Designing a minibinder against a plasmid stabilization system protein from Calycomorphotria hydatis

Target sequence, possibly a single domain of the protein: MSYRVVFTPRAERELDQATDWWSENRDHFQAANWYIGFSDKIYGLADNPLLWPVADENDLVDFEVRQLNYGLSSHPTHRALFTVIEPDVVLVLTIRHLAQHRLTADDLDVTPN

Starting minibinder, 85 residues: QPFASAPFRILVKLHRELIELLNRNPGPYGEEQRAILEQLLERVKAVIQREGNRRENGPDGDDDDEEIEEDVEEVARALARVLRR

Folding the sequences together gives this model.
């Protein structure tokens, strides 16, 4: 069974902002390859999303948060935090640089308010 | 803007739209339509990577610009036909 991968507005914006960062601070080649590679990996969550590890931030919320790391080299630079929602949805909550400050429960809130 | 080039920005938007259409399960599209969308997705990815390489190596000749514009137009037209169904 395949999952539908959905981004929150926050995660969508963060993916775009990170892509712009690569282009502005490195080059367009790295930006293109980073974007394609990370997008492909995130949408790969449609297959077996429960194989990815639970995130440390799981202690902050009452639903299960998992994480997916990615980088252009063998060393990841970013991660996507996501949750699996019934019946078969993967909701991508936020996309973060690995060096960013510790998340709070408000950063993981899926409610529309 | 890092992707201020109009064709490149359009390609990134097409990439996301194509992935989201294919990510729906069950989707509104039959086997033949999904095959068309998959082919368009692979074409868009290849053009994005080629354009990133071209911009890094400096300005290219007119032939590369015309090829990318033609690819963008073809993908957009094909996608519009699928979306109208």
């Amino acid at each position: 069974m395949s999952y539908r991968v959905v981004f929150t507005p926050r995660a969508e914006r963060e993916l775009d902002q990170a892509t712009d960062w690569w282009s502005e601070n490195r080059d367009h080649f790295q930006a293109a390859n980073w974007y394609i590679g990370f997008s492909d990996k995130i949408y790969g969550l449609a297959d077996n999303p429960l194989l990815w590890p639970v995130a440390d931030e799981n202690d902050l919320v009452d639903f299960e948060v998992r994480q997916l790391n990615y980088g252009l080299s063998s060393h990841p630079t970013h991660r996507a935090l996501f949750t699996v929602i019934e019946p078969d949805v993967v909701l991508v909550l936020t996309i973060r640089h690995l060096a960013q400050h510790r998340l709070t429960a408000d950063d993981l809130d899926v409610t529309p308010n | 803007q890092p992707f201020a080039s109009a064709p490149f920005r359009i390609l990134v938007k097409l990439h996301r739209e194509l992935i989201e259409l294919l990510n729906r399960n069950p989707g509104p599209y039959g086997e033949e339509q999904r095959a068309i969308l998959e082919q368009l997705l692979e074409r868009v990815k290849a053009v994005i990577q080629r354009e990133g390489n071209r911009r890094e190596n400096g300005p290219d000749g007119d032939d590369d610009d015309e090829e990318i514009e033609e690819d963008v137009e073809e993908v957009a037209r094909a996608l519009a036909r699928v979306l109208r169904r």

The site on this plasmid stabilization system protein was mostly helical. Target residues Ala32, Tyr35, Ile36 and Tyr43 offered nonpolar surface, with polar His28 and Asn33 and acidic Glu12, Asp27 and Asp40 around them. The starting binder met this face with its first two helices, while its N-terminal loop lay near target Ser23. All structures and outcomes here are computed predictions, and none was measured in an experiment. Each round was built on the running best, initially the starting design, and compared with it.

1. The first round combined Phe3Gln+Asn53Gln. Binder Phe3, in the N-terminal loop, had rested against target Thr19, Ser23 and Ala31, and Asn53 in helix 2 had grazed target Phe29. The modelled interface was essentially unchanged, so neither mutation was kept. Gln3 only brushed target Glu24, while Gln53 settled against Phe29. Elsewhere, binder Phe8 reached target Ala32, and hydrogen bonds formed from the binder's Val12 backbone to target Tyr35 and from binder Asn25 to the target's Ser2 backbone. These gains may have offset the missing ring.

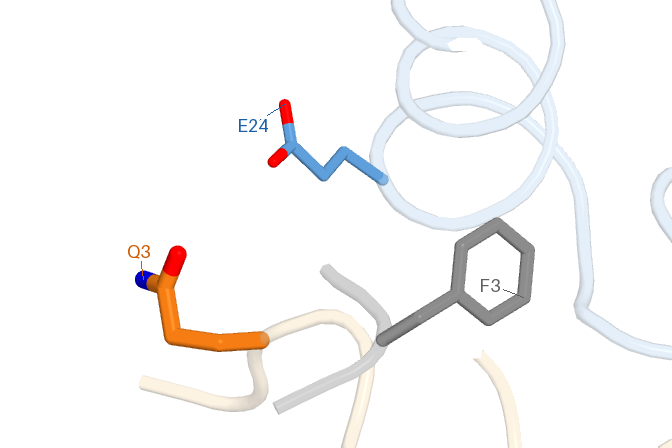
Phe3Gln near target Glu24, with the old binder laid onto the new pose, the old side chain in gray, the new one in orange and the target in blue. Dashes in these pictures mark polar contacts in a single prediction; the description keeps to bonds found in a majority of the models.

2. Next came Pro2Asn+Asn23Ser. The binder's loop residue Pro2 had lain against target Ser23 and Glu24, and its helix 1 residue Asn23 had skimmed target Tyr3, Arg4, Val5, Tyr43 and Ala46. The modelled interface held level, and the pair was dropped. Asn2 kept only a faint contact with Glu24, but the new serine fitted against Arg4, Val5 and Tyr43 and hydrogen bonded to the Val5 backbone. A loss in the loop may have cancelled a gain on the helix.

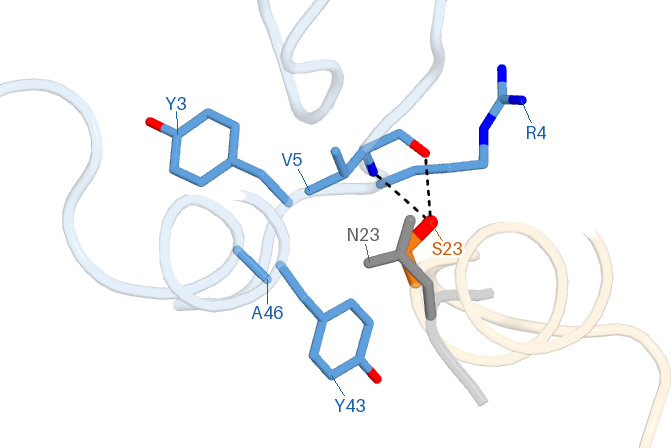
Asn23Ser among target Tyr3, Arg4, Val5, Tyr43 and Ala46.

3. Arg16Asn shortened a helix 1 side chain that had leaned on target Glu12. The modelled interface deteriorated, and arginine stayed. The binder could no longer be placed reliably, leaving no new contacts to interpret. Arginine's length and positive charge plausibly suited a patch containing target Glu12 and Asp16, and asparagine offered neither.

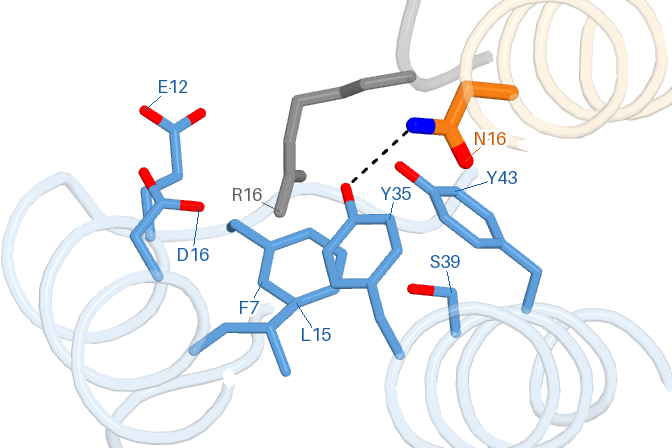
Arg16Asn with surrounding target residues, including Glu12, Leu15, Asp16 and Tyr35.

4. Phe3Leu+Glu56Arg replaced the binder ring lying on target Thr19, Ser23 and Ala31, along with a helix 2 glutamate that sat against the similarly charged target Asp27. There was no real change in the modelled interface, and the running best stood. Leu3 merely grazed target His28, Arg56 hardly reached Asp27, and the binder's Val12 backbone gained a hydrogen bond to target Tyr35. Reversing the charge should have eased repulsion, but no salt bridge formed and both positions lost packing.

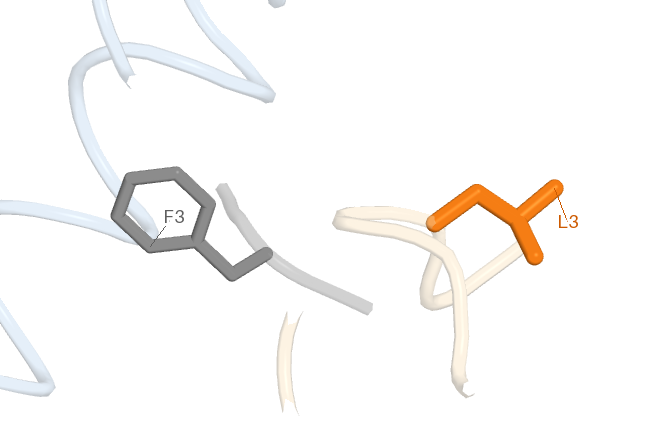
Phe3Leu with the old binder laid onto the new pose and no target residue near enough to draw.

5. Asn23Val put a branched, nonpolar side chain where the binder had loosely met target Tyr3, Arg4, Val5, Tyr43 and Ala46. This made the modelled interface deteriorate, and the mutation was discarded. No dependable pose emerged. Valine's side chain cannot hydrogen bond, which may have been a liability beside the target backbone that serine had engaged in round 2.

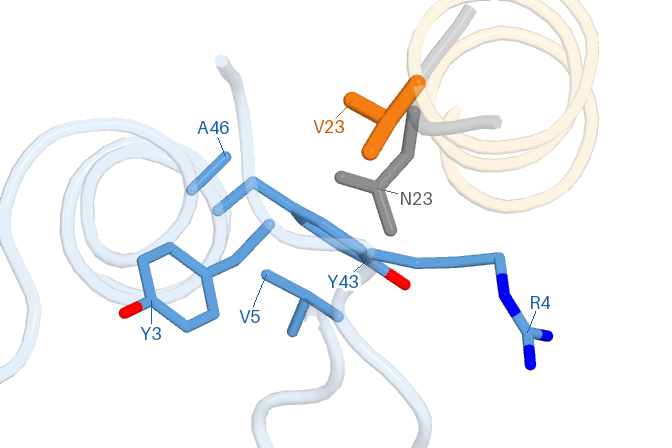
Asn23Val beside target Tyr3, Arg4, Val5, Tyr43 and Ala46.

6. Phe3Lys exchanged the loop's aromatic contact with target Thr19, Ser23 and Ala31 for a flexible, positive side chain. The modelled interface came out about the same, so phenylalanine remained. Lys3 made only glancing contact with target Glu24, without a salt bridge. With no second mutation to compensate, this suggested that the phenylalanine's packing contributed little to the starting design.

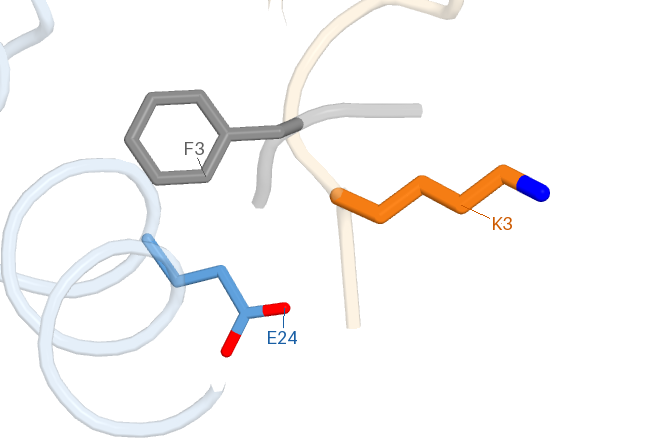
Phe3Lys near target Glu24, with the old binder superimposed on the new pose.

7. Arg16Glu reversed the charge of the binder residue resting on target Glu12. The modelled interface deteriorated, and the running best was retained. As with asparagine, the pose was too uncertain to read. The likely problem was a carboxylate facing the target's acidic Glu12 and Asp16, where repulsion would replace attraction.

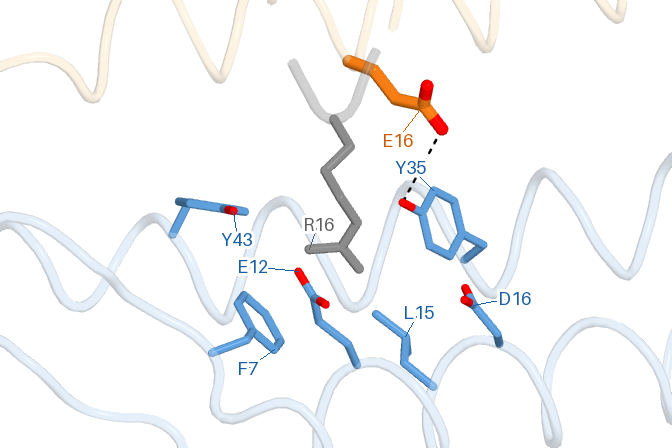
Arg16Glu with target Phe7, Glu12, Leu15, Asp16, Tyr35 and Tyr43.

8. Asn23Thr+Asn53Ser introduced hydroxyls at two lightly engaged binder positions, the first by the target patch around Val5 and Ala46, the second by target Phe29. The modelled interface neither improved nor deteriorated, and both were left behind. Thr23 sat against Ala46, while Ser53 still only brushed Phe29. Threonine is shaped much like valine, so its tolerance here hinted that lost polarity mattered more than branching in round 5, although the second mutation blurred the comparison.

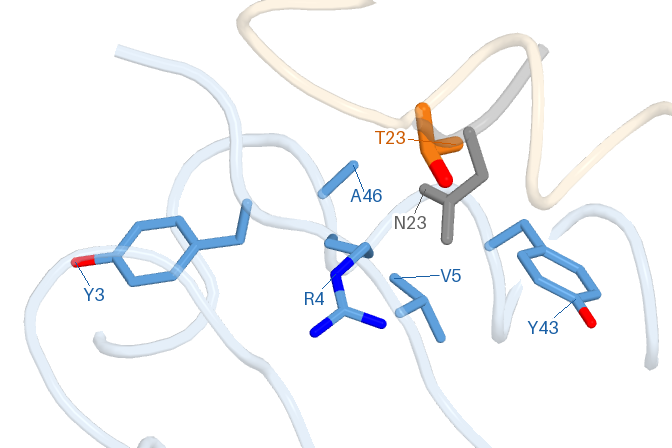
Asn23Thr next to target Tyr3, Arg4, Val5, Tyr43 and Ala46.

9. Phe3Ser cut the side chain that had covered target Thr19, Ser23 and Ala31 down to a small polar one. The quality of the modelled interface stayed roughly where it was, and the mutation was not adopted. Ser3 found no lasting partner, the binder shifted, and its Glu56 lost both its packing and its like-charge encounter with target Asp27. Relief of that repulsion may have balanced the lost contacts, or neither mattered much.

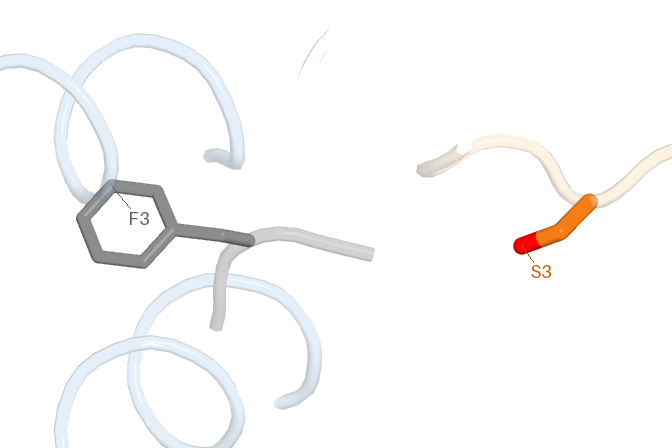
Phe3Ser with the old binder overlaid on the new pose and no target residue within drawing distance.

10. Arg55His+Glu56Ile altered neighbours in helix 2 that had contacted target His28 and Asp27, respectively. The result was a comparable modelled interface, leaving the running best in place. His55 lay against His28 and hydrogen bonded to it, and Ile56 touched Asp27 and target Phe29. Binder Phe8 also reached target Ala32, and the Val12 backbone bonded to target Tyr35. These contacts looked favorable and did not explain the lack of progress.

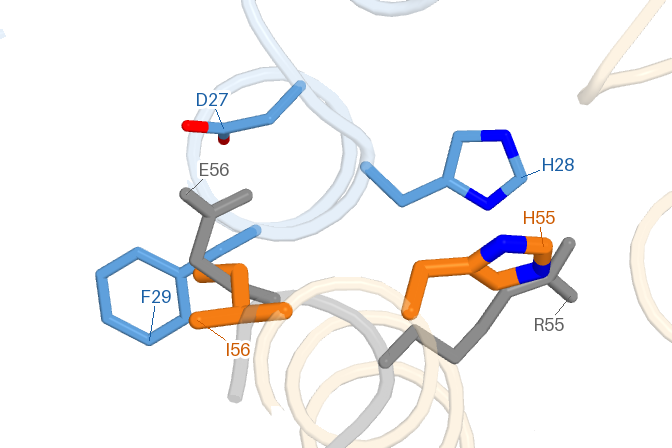
Arg55His+Glu56Ile facing target Asp27, His28 and Phe29.

11. Phe3Tyr+Arg16Asn added a hydroxyl to the ring on target Thr19, Ser23 and Ala31 and shortened the side chain on target Glu12. With both present, the modelled interface deteriorated, and the pair was rejected. Neither new residue could be placed with confidence. Arg16Asn had caused the same trouble alone, so it was the probable cause, and the round said little about tyrosine.

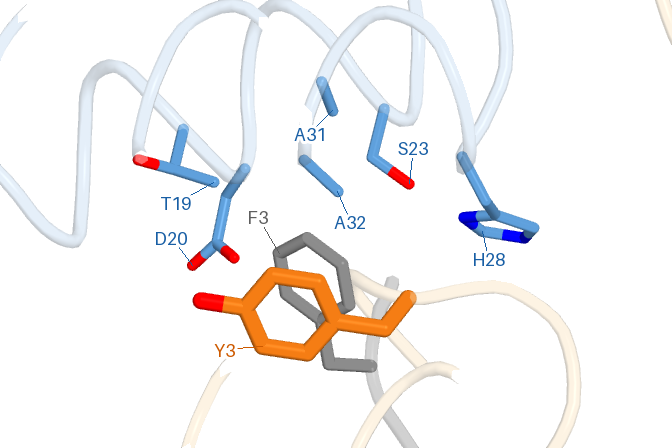
Phe3Tyr with target Thr19, Asp20, Ser23, His28, Ala31 and Ala32.

12. Arg16Gln placed a neutral amide at the helix 1 position that had contacted target Glu12. The modelled interface held steady, and arginine was retained. Gln16 lightly touched target Leu15 and Tyr35. Positive charge therefore seemed dispensable here. Glutamine is longer than asparagine and more comfortable in a helix, and it lacks glutamate's negative charge, which could account for all three substitutions.

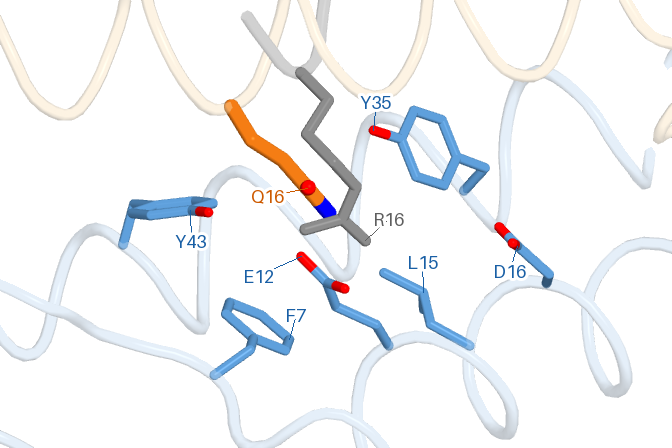
Arg16Gln among target Phe7, Glu12, Leu15, Asp16, Tyr35 and Tyr43.

13. Arg81Ala trimmed a residue in the binder's third helix that had no consistent contact with the target. It made no appreciable difference to the modelled interface and was not carried forward. Ala81 was equally uninvolved, although binder Phe3 lost touch with target Thr19. The position probably lay too far from the interface to matter.

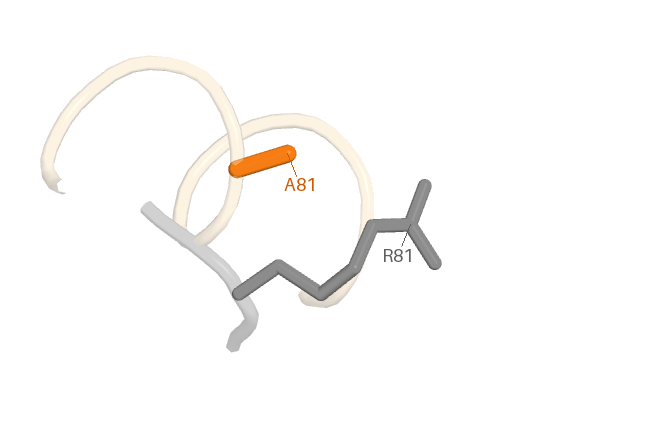
Arg81Ala, with no target residue close enough to show.

14. Gln49Leu+Arg55Leu made two helix 2 positions nonpolar. Gln49 had hydrogen bonded to target Asn33, and Arg55 had rested on target His28. The modelled interface improved, and this design became the running best. Leu49 nestled against target Ala32 and Asn33, while Leu55 preserved the His28 contact. An exposed hydrogen bond competes with water, so burying nonpolar surface may have been worth more. Neither leucine was tested alone, however, and the credit belonged to the pair.

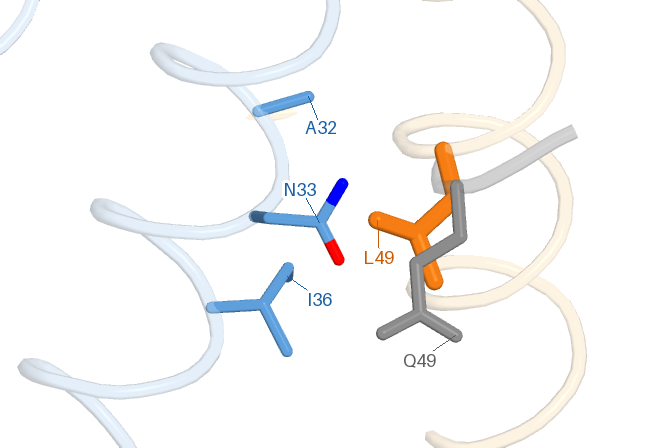
Gln49Leu against target Ala32, Asn33 and Ile36.

15. Gln1Leu+Leu55Met changed two binder contacts with target His28, a backbone hydrogen bond from the terminal Gln1 and packing from the newly installed Leu55. The modelled interface remained on a par with the running best, and neither was kept. Leu1 had no stable contact, while Met55 stayed on His28. Binder Phe3 lost its own His28 contact, and binder Glu20 was no longer close to the like charge of target Glu12. Methionine appeared to do much the same job as leucine.

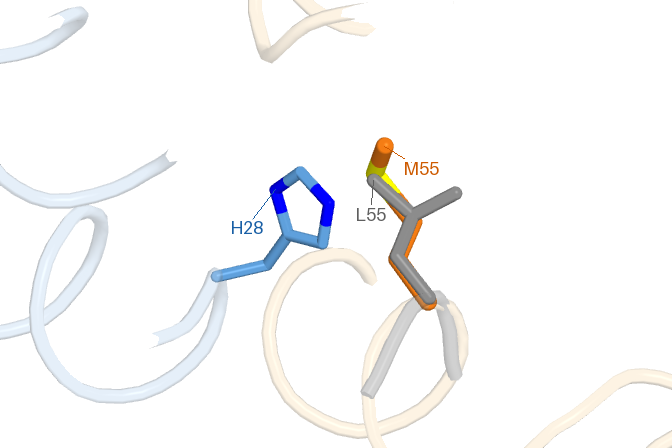
Leu55Met beside target His28.

16. Phe3Tyr was now made alone, in a running best where the ring lay against target Ser23 and His28. The modelled interface improved, and tyrosine joined the two leucines. Tyr3 kept the same partners, while binder Phe8 gained contact with target Ala32 and binder Glu20 moved clear of target Glu12. No hydrogen bond from the hydroxyl to the target appeared, so the benefit may have come from a small change in seating. In round 11, Arg16Asn could have masked such a benefit, though the leucines were also absent then.

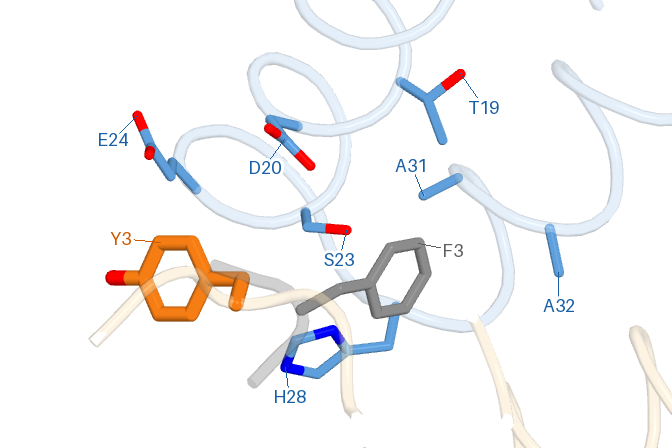
Phe3Tyr amid target residues including Thr19, Ser23, Glu24, His28 and Ala32.

17. Ile48Leu moved the branch point of a helix 2 side chain seated among target Ala32, Tyr35 and Ile36. The modelled interface improved, and the mutation was carried forward. Leu48 touched the same residues, but binder Phe8 now reached target Ala31 and the Val12 backbone hydrogen bonded to Tyr35. Binder Glu20 also came back near target Glu12. Leucine's shape and stronger helix preference may have allowed a closer fit. The Val12 bond was unlikely to be the whole reason, since it had also appeared in neutral rounds.

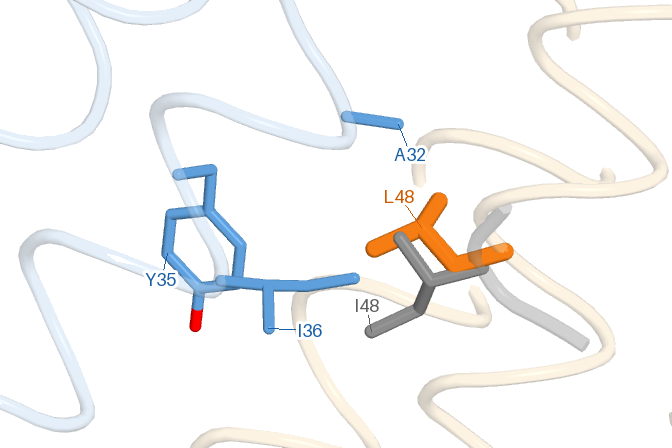
Ile48Leu against target Ala32, Tyr35 and Ile36.

18. Ile19His put a polar ring at a helix 1 position that had leaned on target Tyr43. The modelled interface was about as good as before, so isoleucine stayed. His19 kept the Tyr43 contact, and both it and binder His15 hydrogen bonded to target Asp40. Meanwhile, binder Glu20 lost its hydrogen bond to Tyr43, Asn23 lost its bond to the target's Val5 backbone, and Leu48 left target Ala32. The new bonds seemed to have been traded for existing interactions.

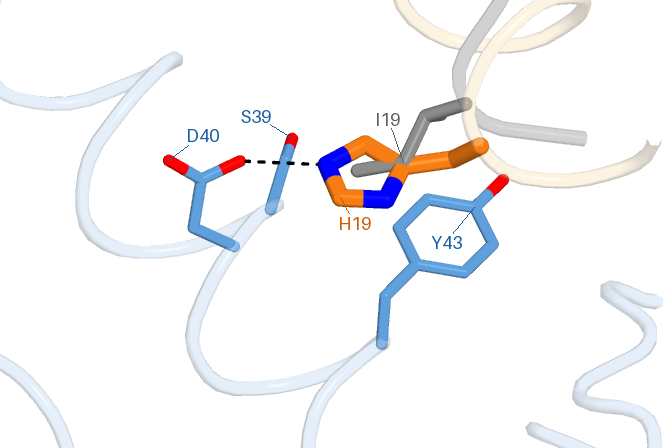
Ile19His near target Ser39, Asp40 and Tyr43.

The best design overall came from round 17 and carried Phe3Tyr+Ile48Leu+Gln49Leu+Arg55Leu. Its modelled interface was greatly improved over the start and was predicted with confidence.

Final minibinder: QPYASAPFRILVKLHRELIELLNRNPGPYGEEQRAILEQLLERVKAVLLREGNRLENGPDGDDDDEEIEEDVEEVARALARVLRR

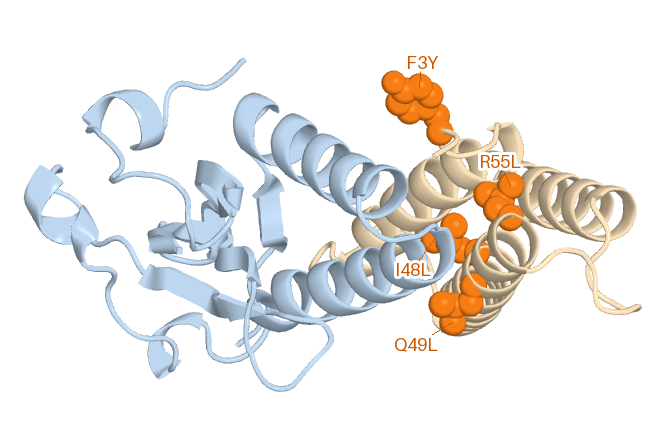
The whole final complex, with the target in pale blue, the binder in pale orange and the side chains that differ from the start as orange spheres.

For this target, the predictions favored a nonpolar centre over target Ala32, Tyr35 and Ile36. Binder Leu48 covered that patch and did better than isoleucine. Leu49 spanned target Phe29, Ala32, Asn33 and Ile36, and was favored together with Leu55 on target His28. From helix 1, Phe8 covered target His28, Ala31 and Ala32, Val12 and His15 held Tyr35, and Ile19 and Glu20 met Tyr43, while Lys45 in helix 2 formed a salt bridge with target Asp40. Of these supporting residues only Ile19 was varied, so the importance of the others was inferred from their contacts.

Around the edge, the predictions favored a long side chain without negative charge at binder position 16, where arginine finally paired with target Asp16 and glutamine was tolerated. Binder position 23 suited a small polar residue beside the target's Val5 backbone. Position 3 accepted many side chains, but only tyrosine, which ended up against target Glu24, brought a gain. The substitutions to avoid were asparagine or glutamate at 16 and valine at 23. Designs that added histidine hydrogen bonds or removed the like charge beside target Asp27 brought no predicted advantage.